Mutating a minibinder against a YezG family immunity protein

The target was a YezG family immunity protein from the Streptococcus anginosus group, possibly a single domain of it. Its binding site combined an exposed strand edge with a neighboring helix, and the starting design was a 66-residue minibinder.

Target sequence: MTTVEGQIQIKIEQLLNKINESIPVHWDELYVNIEMNNDGGTVYFFFKRTDEIQFHYSVSIPKEFEISNQIFRAYYREQFNIGREFWFLFKENGLAEWSNAIISYVQGRMNLSFDYTPWLNSDFGPTDRLYYFMYQYLKYSPISDEEKEKFSQMKKFQEQFND

Starting binder sequence: MSRPFPKFLRVRFPNPEEADRFRDVFLEMVRSLARRRGITGVTRSDIVSEEVTDEDGTKYTDYRYR

The predicted pose of the binder on its target:
Amino acid sequence: MTTVEGQIQIKIEQLLNKINESIPVHWDELYVNIEMNNDGGTVYFFFKRTDEIQFHYSVSIPKEFEISNQIFRAYYREQFNIGREFWFLFKENGLAEWSNAIISYVQGRMNLSFDYTPWLNSDFGPTDRLYYFMYQYLKYSPISDEEKEKFSQMKKFQEQFND
Amino acid sequence: MSRPFPKFLRVRFPNPEEADRFRDVFLEMVRSLARRRGITGVTRSDIVSEEVTDEDGTKYTDYRYR
């Protein structure tokens, strides 16, 4: 009989394996965002190729690496389904219901961060949320005073829901 | 490409009552690796944890295999 803790471990491993299968090059850093609510969500990631400094956005893989959109969409569906099962695992077992689970994997070190901010039900749209993720985790710097103010507003909003 | 497998887990925003849960999550990760190597006998006491606060005041729990 598999414990809840074992099921959590299995889902994380399954997700990272499916993400790894979708990356057509060697990589040494991976950052995954699992964003969910009752109505749906998304799973996306960024990776850094071995010996490079730039991050690659998962949605850009077909264009940047000439992978068919059909193949990429199949990977996305599998990754999304695992992320959705991971989210339901918390909900169905009475665990704290996060809106985002952020997984990074760097040199054999895993970081797992939960965010309880209701991003999907907020006034912050998907582009704002994507760039805020890049700001928080990928060292993205705001390029304008407007973007600096947006990130400041998002940080204050986030702080209302997280300790 | 080899499957990534963690040797270290850091968790942010666990509710304090969940700290023992994520020790057991990491224990299962280590047991999975050990099993593939034919190693048995990994127990909870083989997992070391530490609470860490970063410069922004964010609190984490770090788990390592001893």

At the outset, the binder's first strand paired with the target's through backbone hydrogen bonds to Met110, Leu112 and Phe114, while its helix lay against the target's Glu5, Ile8, Gln9 and Ile12. Every structure and every gain, loss or tie described here was computed rather than measured. All mutations were in the binder, each set made on the running best.

Design 1. Variant Val25Glu had far lower predicted affinity than the running best, at this point the starting design. Val25, on the binder's helix, had rested against the target's Glu5, Ile8 and Gln9, and the variant could not be placed reliably on the target. Glutamate probably brought a partly buried negative charge too close to the target's Glu5.

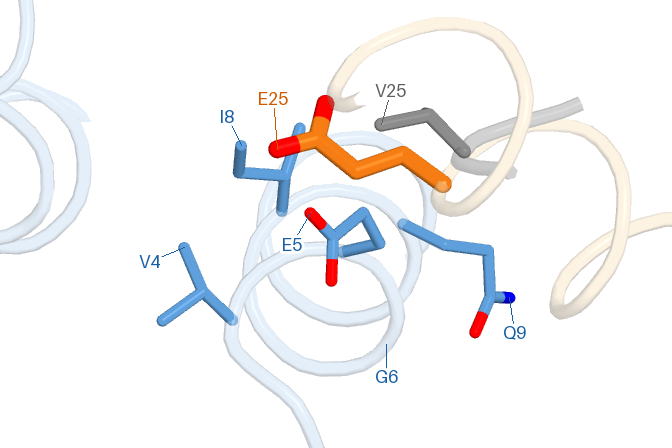
Val25Glu, overlaid on the earlier pose, near the target's Glu5, Ile8 and Gln9, with the old side chain gray, the new one orange and target residues blue. Here and below, any dashes link polar atoms that lie close in one sampled model; some don't hold up in repeat predictions, and the text doesn't count them.

Design 2. Under Met29Tyr, predicted binding was worse. One helical turn further along, Met29 had nestled against the target's Gln9, Ile12 and Met110. The variant's position was uncertain, but tyrosine's polar hydroxyl may have suited this largely greasy pocket poorly.

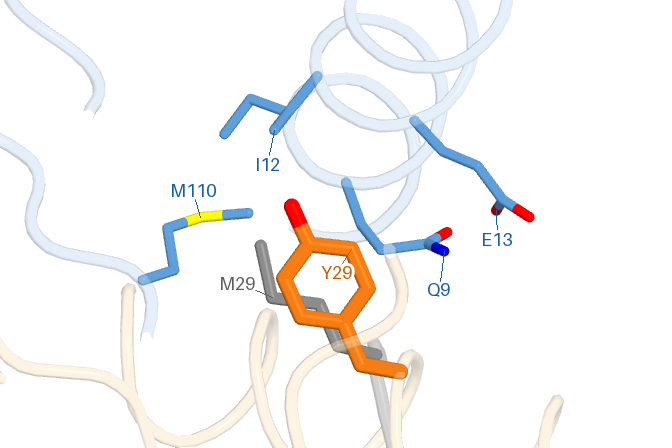
Met29Tyr beside the target's Gln9, Ile12, Glu13 and Met110.

Design 3. The Phe5Leu/Phe22Met/Glu28Thr/Arg36Asn variant was predicted to be a far weaker binder than the running best. Phe5, in the binder's opening loop, had only grazed the target's Tyr105. On the helix, Phe22 had covered the target's Leu112 and Phe114, Glu28 had leaned on its Gly6 and Gln9, and Arg36 had formed a salt bridge with its Glu13. No dependable complex emerged. Losing the aromatic ring or the charge pair could have hurt, but neither was tested alone.

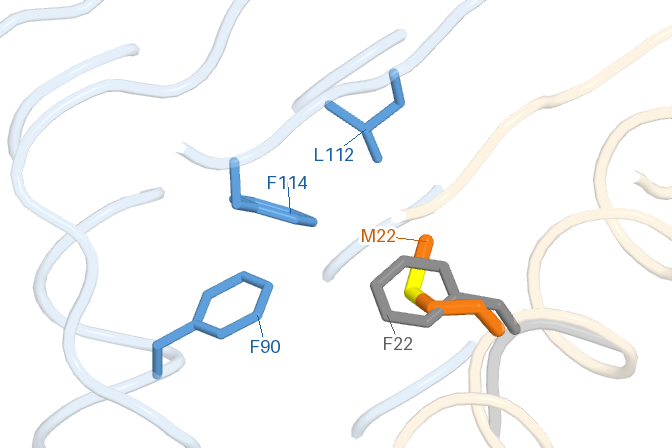
Phe22Met near the target's Phe90, Leu112 and Phe114.

Design 4. In the computed comparison, Glu18Arg appeared to compromise binding. Glu18, early in the binder's helix, had just brushed the target's Leu95, and the variant had no well-defined placement. Swapping one charge for another perhaps offered nothing to this nonpolar neighbor, though that would not fully explain a decline.

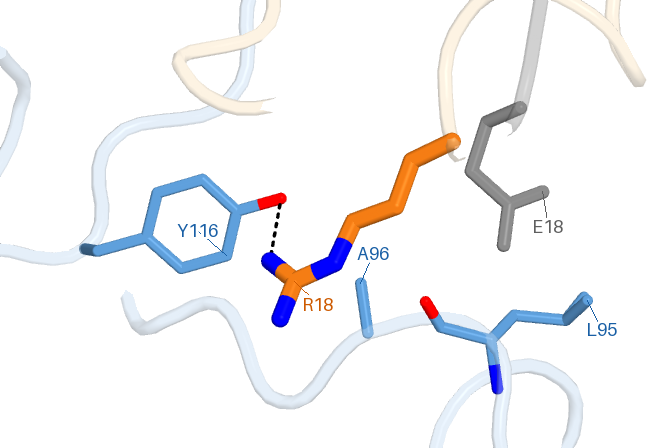
Glu18Arg near the target's Leu95, Ala96 and Tyr116.

Design 5. Variant Arg10Glu had far lower predicted affinity than the running best. Arg10, in the binder's pairing strand, had made backbone hydrogen bonds with the target's Met110 and Leu112 and lain against its Asn111. It also sat near the target's Arg109, so reversing the charge might have looked attractive. Yet the variant found no convincing pose, suggesting that relieving this repulsion mattered less than something arginine supplied.

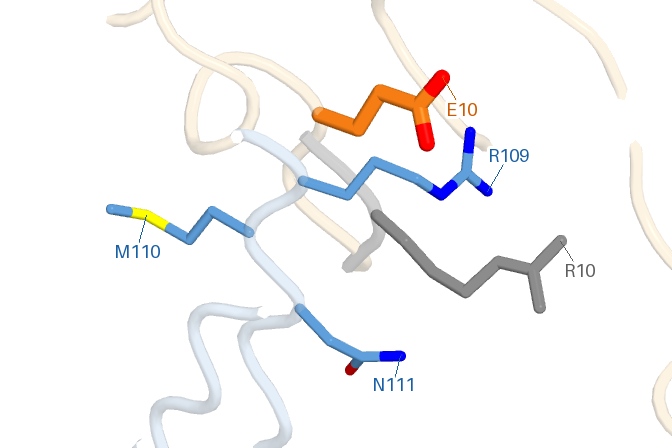
Arg10Glu, overlaid on the earlier pose, beside the target's Arg109, Met110 and Asn111.

Design 6. Under Phe5Met/Phe8Tyr/Val11Pro/Glu28His, predicted binding was far worse, with no trustworthy pose. The binder's Phe5 and Val11 had made only glancing contacts, while its Glu28 had met the target's Gly6 and Gln9. Its Phe8 had rested on the target's Arg109 and bonded through the backbone to Met110. Proline lacks an amide hydrogen and tends to distort strands, making Val11Pro a plausible but unproven culprit.

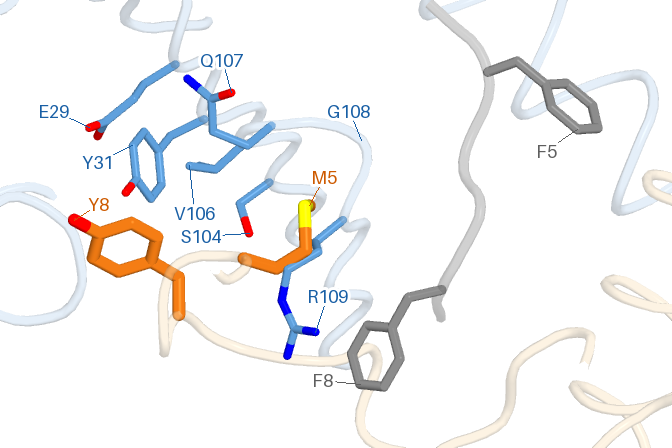
Phe5Met and Phe8Tyr, overlaid on the earlier pose, near the target's Val106, Gln107, Gly108 and Arg109.

Design 7. The Glu18Met variant was predicted to be a stronger binder and became the running best. Where glutamate had hardly reached the target's Leu95, methionine settled against its Phe90 and Ala96. A flexible, uncharged side chain apparently suited this hydrophobic patch better than either glutamate or arginine. Elsewhere, the binder's Phe5 gained contact with the target's Gln9, and its Arg21 stopped packing against the target's Glu5.

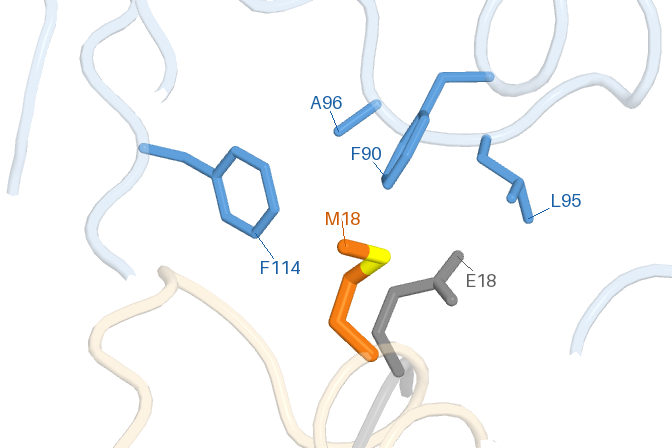
Glu18Met among the target's Phe90, Leu95, Ala96 and Phe114.

Design 8. By the prediction, Arg10Lys appeared to compromise binding severely. Lysine kept the positive charge, and in principle could make the same backbone bonds, yet the complex could not be modelled with confidence. Since glutamate had also fared badly, arginine's flat guanidinium group or its fit against the target's Asn111 may have been what counted.

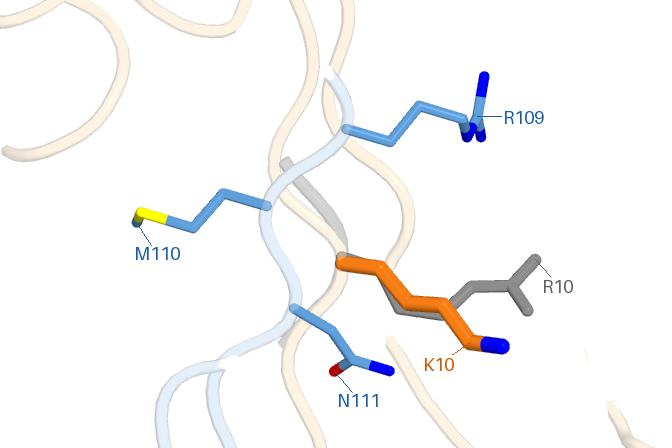
Arg10Lys beside the target's Arg109, Met110 and Asn111.

Design 9. Variant Val25Ile had far lower predicted affinity than the running best. Valine had fitted against the target's Glu5 and Ile8, and adding a single carbon left the binding pose uncertain. With glutamate also disfavored, this spot between the helices probably had little room for a longer side chain.

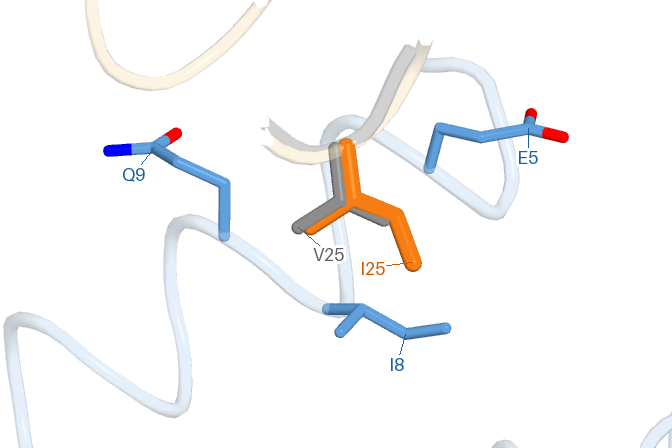
Val25Ile against the target's Glu5, Ile8 and Gln9.

Design 10. Under Pro4Met/Phe8Leu/Glu28Ser/Arg36Tyr, predicted binding was far worse. The binder's Pro4 had no consistent partner in the running best. The other mutations replaced side chains that met the target's Arg109, its Gly6 and Gln9, and its Glu13, respectively. With no reliable pose and several contacts altered together, the loss could not be assigned.

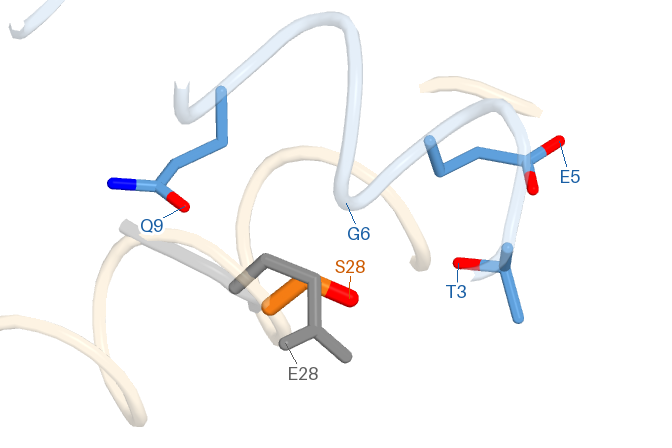
Glu28Ser, overlaid on the earlier pose, near the target's Glu5, Gly6 and Gln9.

Design 11. The Met29Leu variant was predicted to be a far weaker binder than the running best. Methionine had reached the target's Gln9 and Ile12, whereas the leucine variant lacked a credible placement. Leucine is also hydrophobic but is shorter and branched, so the pocket seemed to care about reach and shape.

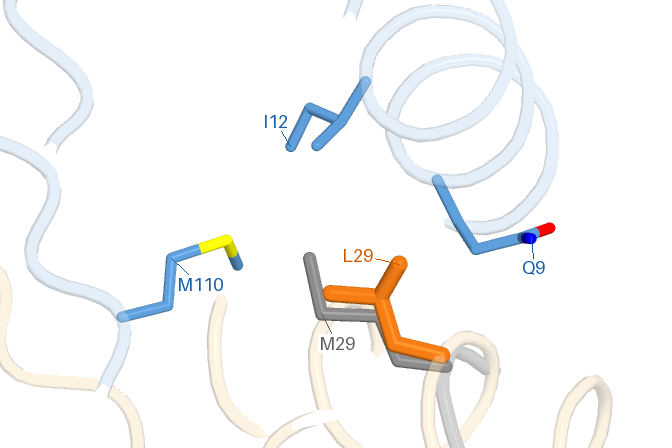
Met29Leu near the target's Gln9, Ile12 and Met110.

Design 12. In the calculations, Arg3Gln/Pro6Gln/Phe8Ala/Glu28Arg appeared to compromise binding heavily, leaving the pose unresolved. The binder's Arg3 had only skimmed the target's Tyr105, but its Pro6 had sat against Tyr105 and Met110. Its Phe8 had covered the target's Arg109, and its Glu28 had met the target's Gly6 and Gln9. Removing both the proline and phenylalanine rings may have loosened the start of the strand, although no mutation was isolated.

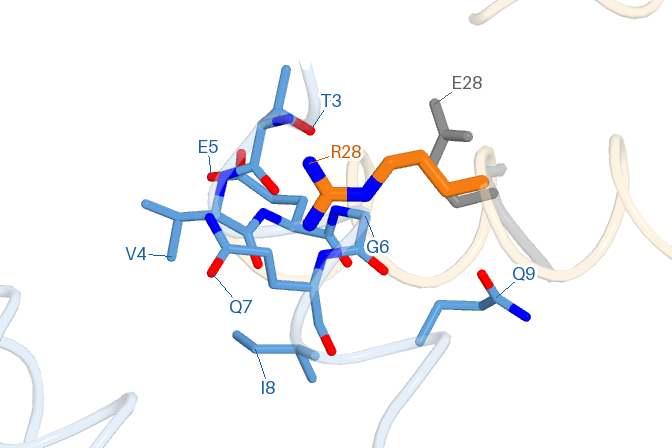
Glu28Arg, overlaid on the earlier pose, near the target's Glu5, Gly6 and Gln9.

Design 13. Variant Phe13Asn had far higher predicted affinity and became the running best, keeping Met18. Phe13, in the loop after the binder's pairing strand, had made only slight contact with the target's Phe114. Asparagine hydrogen-bonded to that residue's backbone and to the target's Asn162, and it lay against the target's Tyr116, bonding to it through its own backbone. A small amide apparently satisfied polar groups that a phenyl ring could not. The binder's Asn15 also engaged the target's Ala96 and Tyr116, and its Arg21 regained packing with the target's Glu5, while its Pro14 and Phe22 lost contact with the target's Tyr116 and Ile8, respectively.

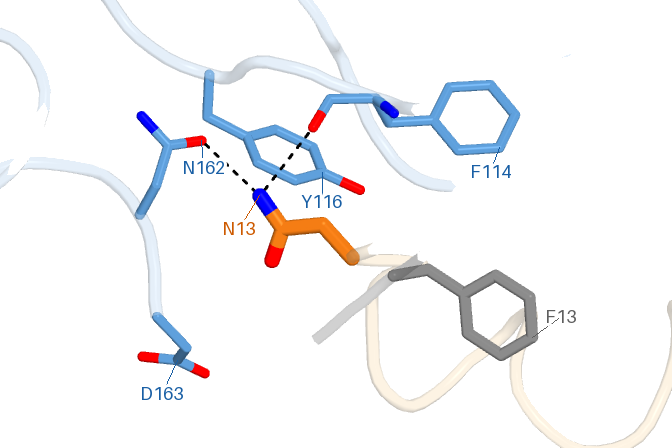
Phe13Asn among the target's Phe114, Tyr116, Asn162 and Asp163.

Design 14. Under Pro4Leu/Asn15Pro/Met29Phe/Thr53Val, predicted binding was better, and all four were carried forward. Pro4 had made a backbone hydrogen bond to the target's Tyr105, whereas leucine nestled among its Leu16, Trp27 and Tyr105. Pro15 kept contact with the target's Ala96 and added its Phe90 and Phe114. The backbone bonds to the target's Tyr105 and Tyr116 passed to the binder's Phe5 and Pro14, and the binder's Lys7 gained one to the target's Gly108. Phe29, like methionine, met the target's Gln9, Ile12 and Met110, suggesting that tyrosine's trouble had been its hydroxyl. Position 53, in the binder's second strand, had no lasting target contact either way. Some contacts went, including the binder's Met18 with the target's Phe90. Added hydrophobic packing plausibly helped, but no one mutation could be credited.

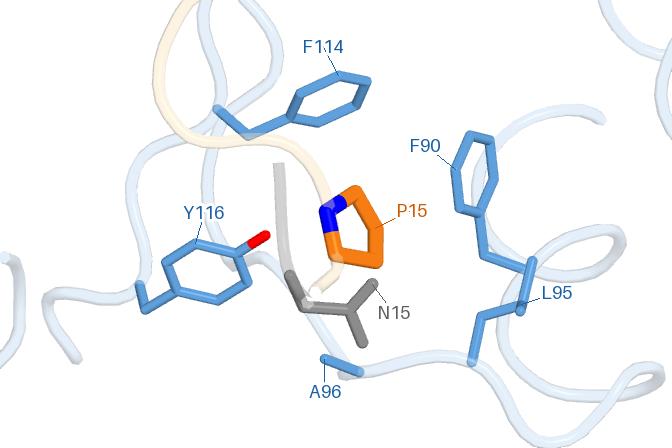
Asn15Pro near the target's Phe90, Ala96, Phe114 and Tyr116.

Design 15. The Phe5Gly/Phe22Tyr/Glu28Asn/Phe29Leu variant was predicted to be a far weaker binder than the running best. Gly5 lost the backbone bond to the target's Tyr105, and Asn28 kept the target's Gln9 but lost its Gly6. Tyr22 still covered the target's Leu112 and Phe114. Leu29 lost the target's Ile12 and only brushed its Gln9 and Met110, consistent with Met29Leu, though the other mutations may have contributed. A regained hydrogen bond from the binder's Ser32 to the target's Glu13 did not compensate.

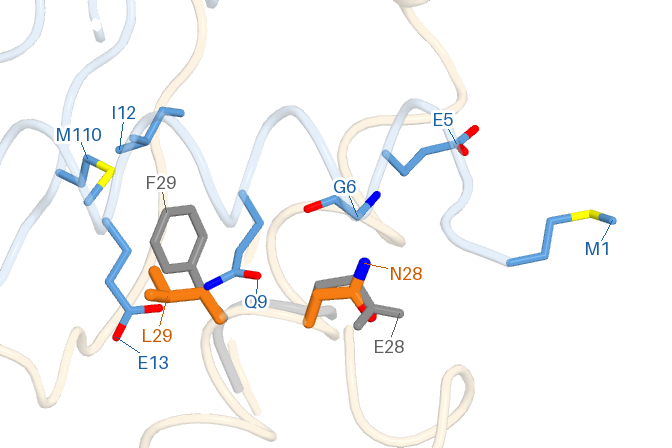
Phe29Leu and Glu28Asn near the target's Gly6, Gln9, Ile12 and Met110.

Design 16. As modelled, Lys7Ser appeared to be neutral, and it was not kept. Both versions of this loop residue paired backbone to backbone with the target's Gly108. Serine added a side-chain hydrogen bond to the same glycine, which perhaps gained little over bonding to water.

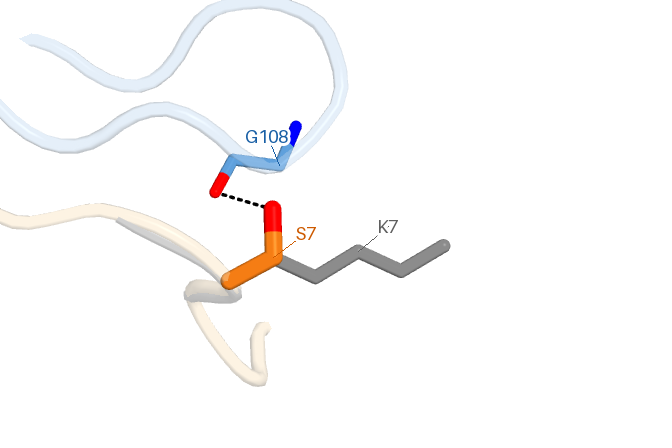
Lys7Ser beside the target's Gly108.

Design 17. Variant Phe5Leu had predicted affinity similar to the running best, which stayed in place. Leucine preserved the backbone bond to the target's Tyr105 and added contact with its Glu13. The main chain seemed to matter more here than the aromatic ring.

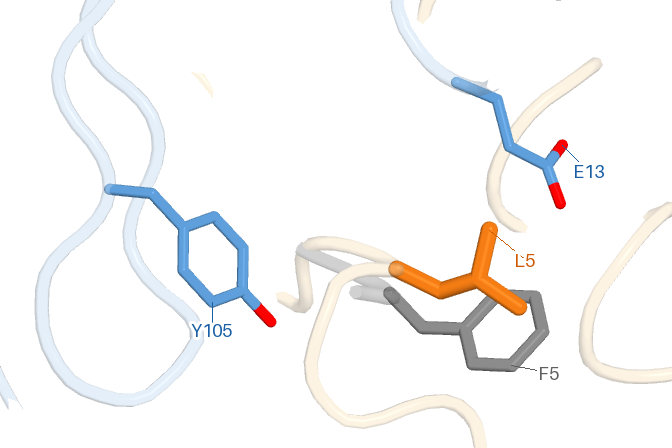
Phe5Leu near the target's Glu13 and Tyr105.

Design 18. Under Leu4Val, predicted binding was essentially unaffected, and leucine was retained. Valine kept the target's Leu16 but lost its Trp27 and Tyr105, while the binder's Arg3 picked up the target's Asn20. Either that offset the loss, or filling this pocket contributed little.

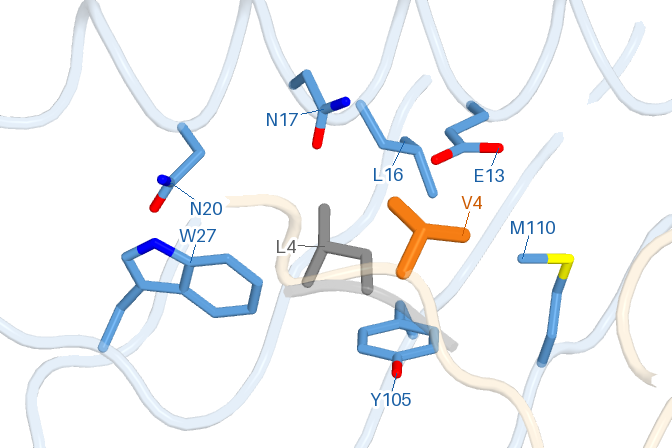
Leu4Val near the target's Leu16, Asn20, Trp27 and Tyr105.

The overall best was design 14, carrying Pro4Leu/Phe13Asn/Asn15Pro/Glu18Met/Met29Phe/Thr53Val. It had a confidently modelled interface and was predicted to bind far better than the start.

Final binder sequence: MSRLFPKFLRVRNPPPEMADRFRDVFLEFVRSLARRRGITGVTRSDIVSEEVVDEDGTKYTDYRYR

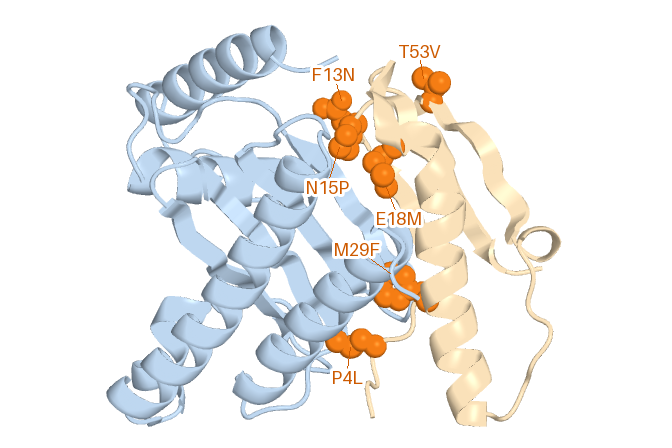
The final complex, with the target pale blue, the binder pale orange and side chains that differ from the start as orange spheres.

For this target, the predictions favored an intact binder strand, with positions 7, 8, 10 and 12 bonding to the target's backbone from Gly108 to Phe114. They favored arginine at 10 over lysine or glutamate. The clearest single gain came from a small amide at 13, hydrogen-bonding to the target's Phe114, Tyr116 and Asn162.

On the binder's helix, they favored nonpolar methionine over a charge at 18, near the target's Leu95, and compact valine over isoleucine or glutamate at 25. Position 29 preferred methionine or phenylalanine against the target's Ile12 and Met110, with leucine and tyrosine best avoided. The binder's Pro6, Phe8, Phe22, Glu28 and Arg36 were changed only in losing combinations, so keeping them is prudent, though their individual worth remained unknown, as did that of Pro15. Positions 4, 5 and 7 tolerated valine, leucine and serine, respectively, with the loop's backbone bonds preserved.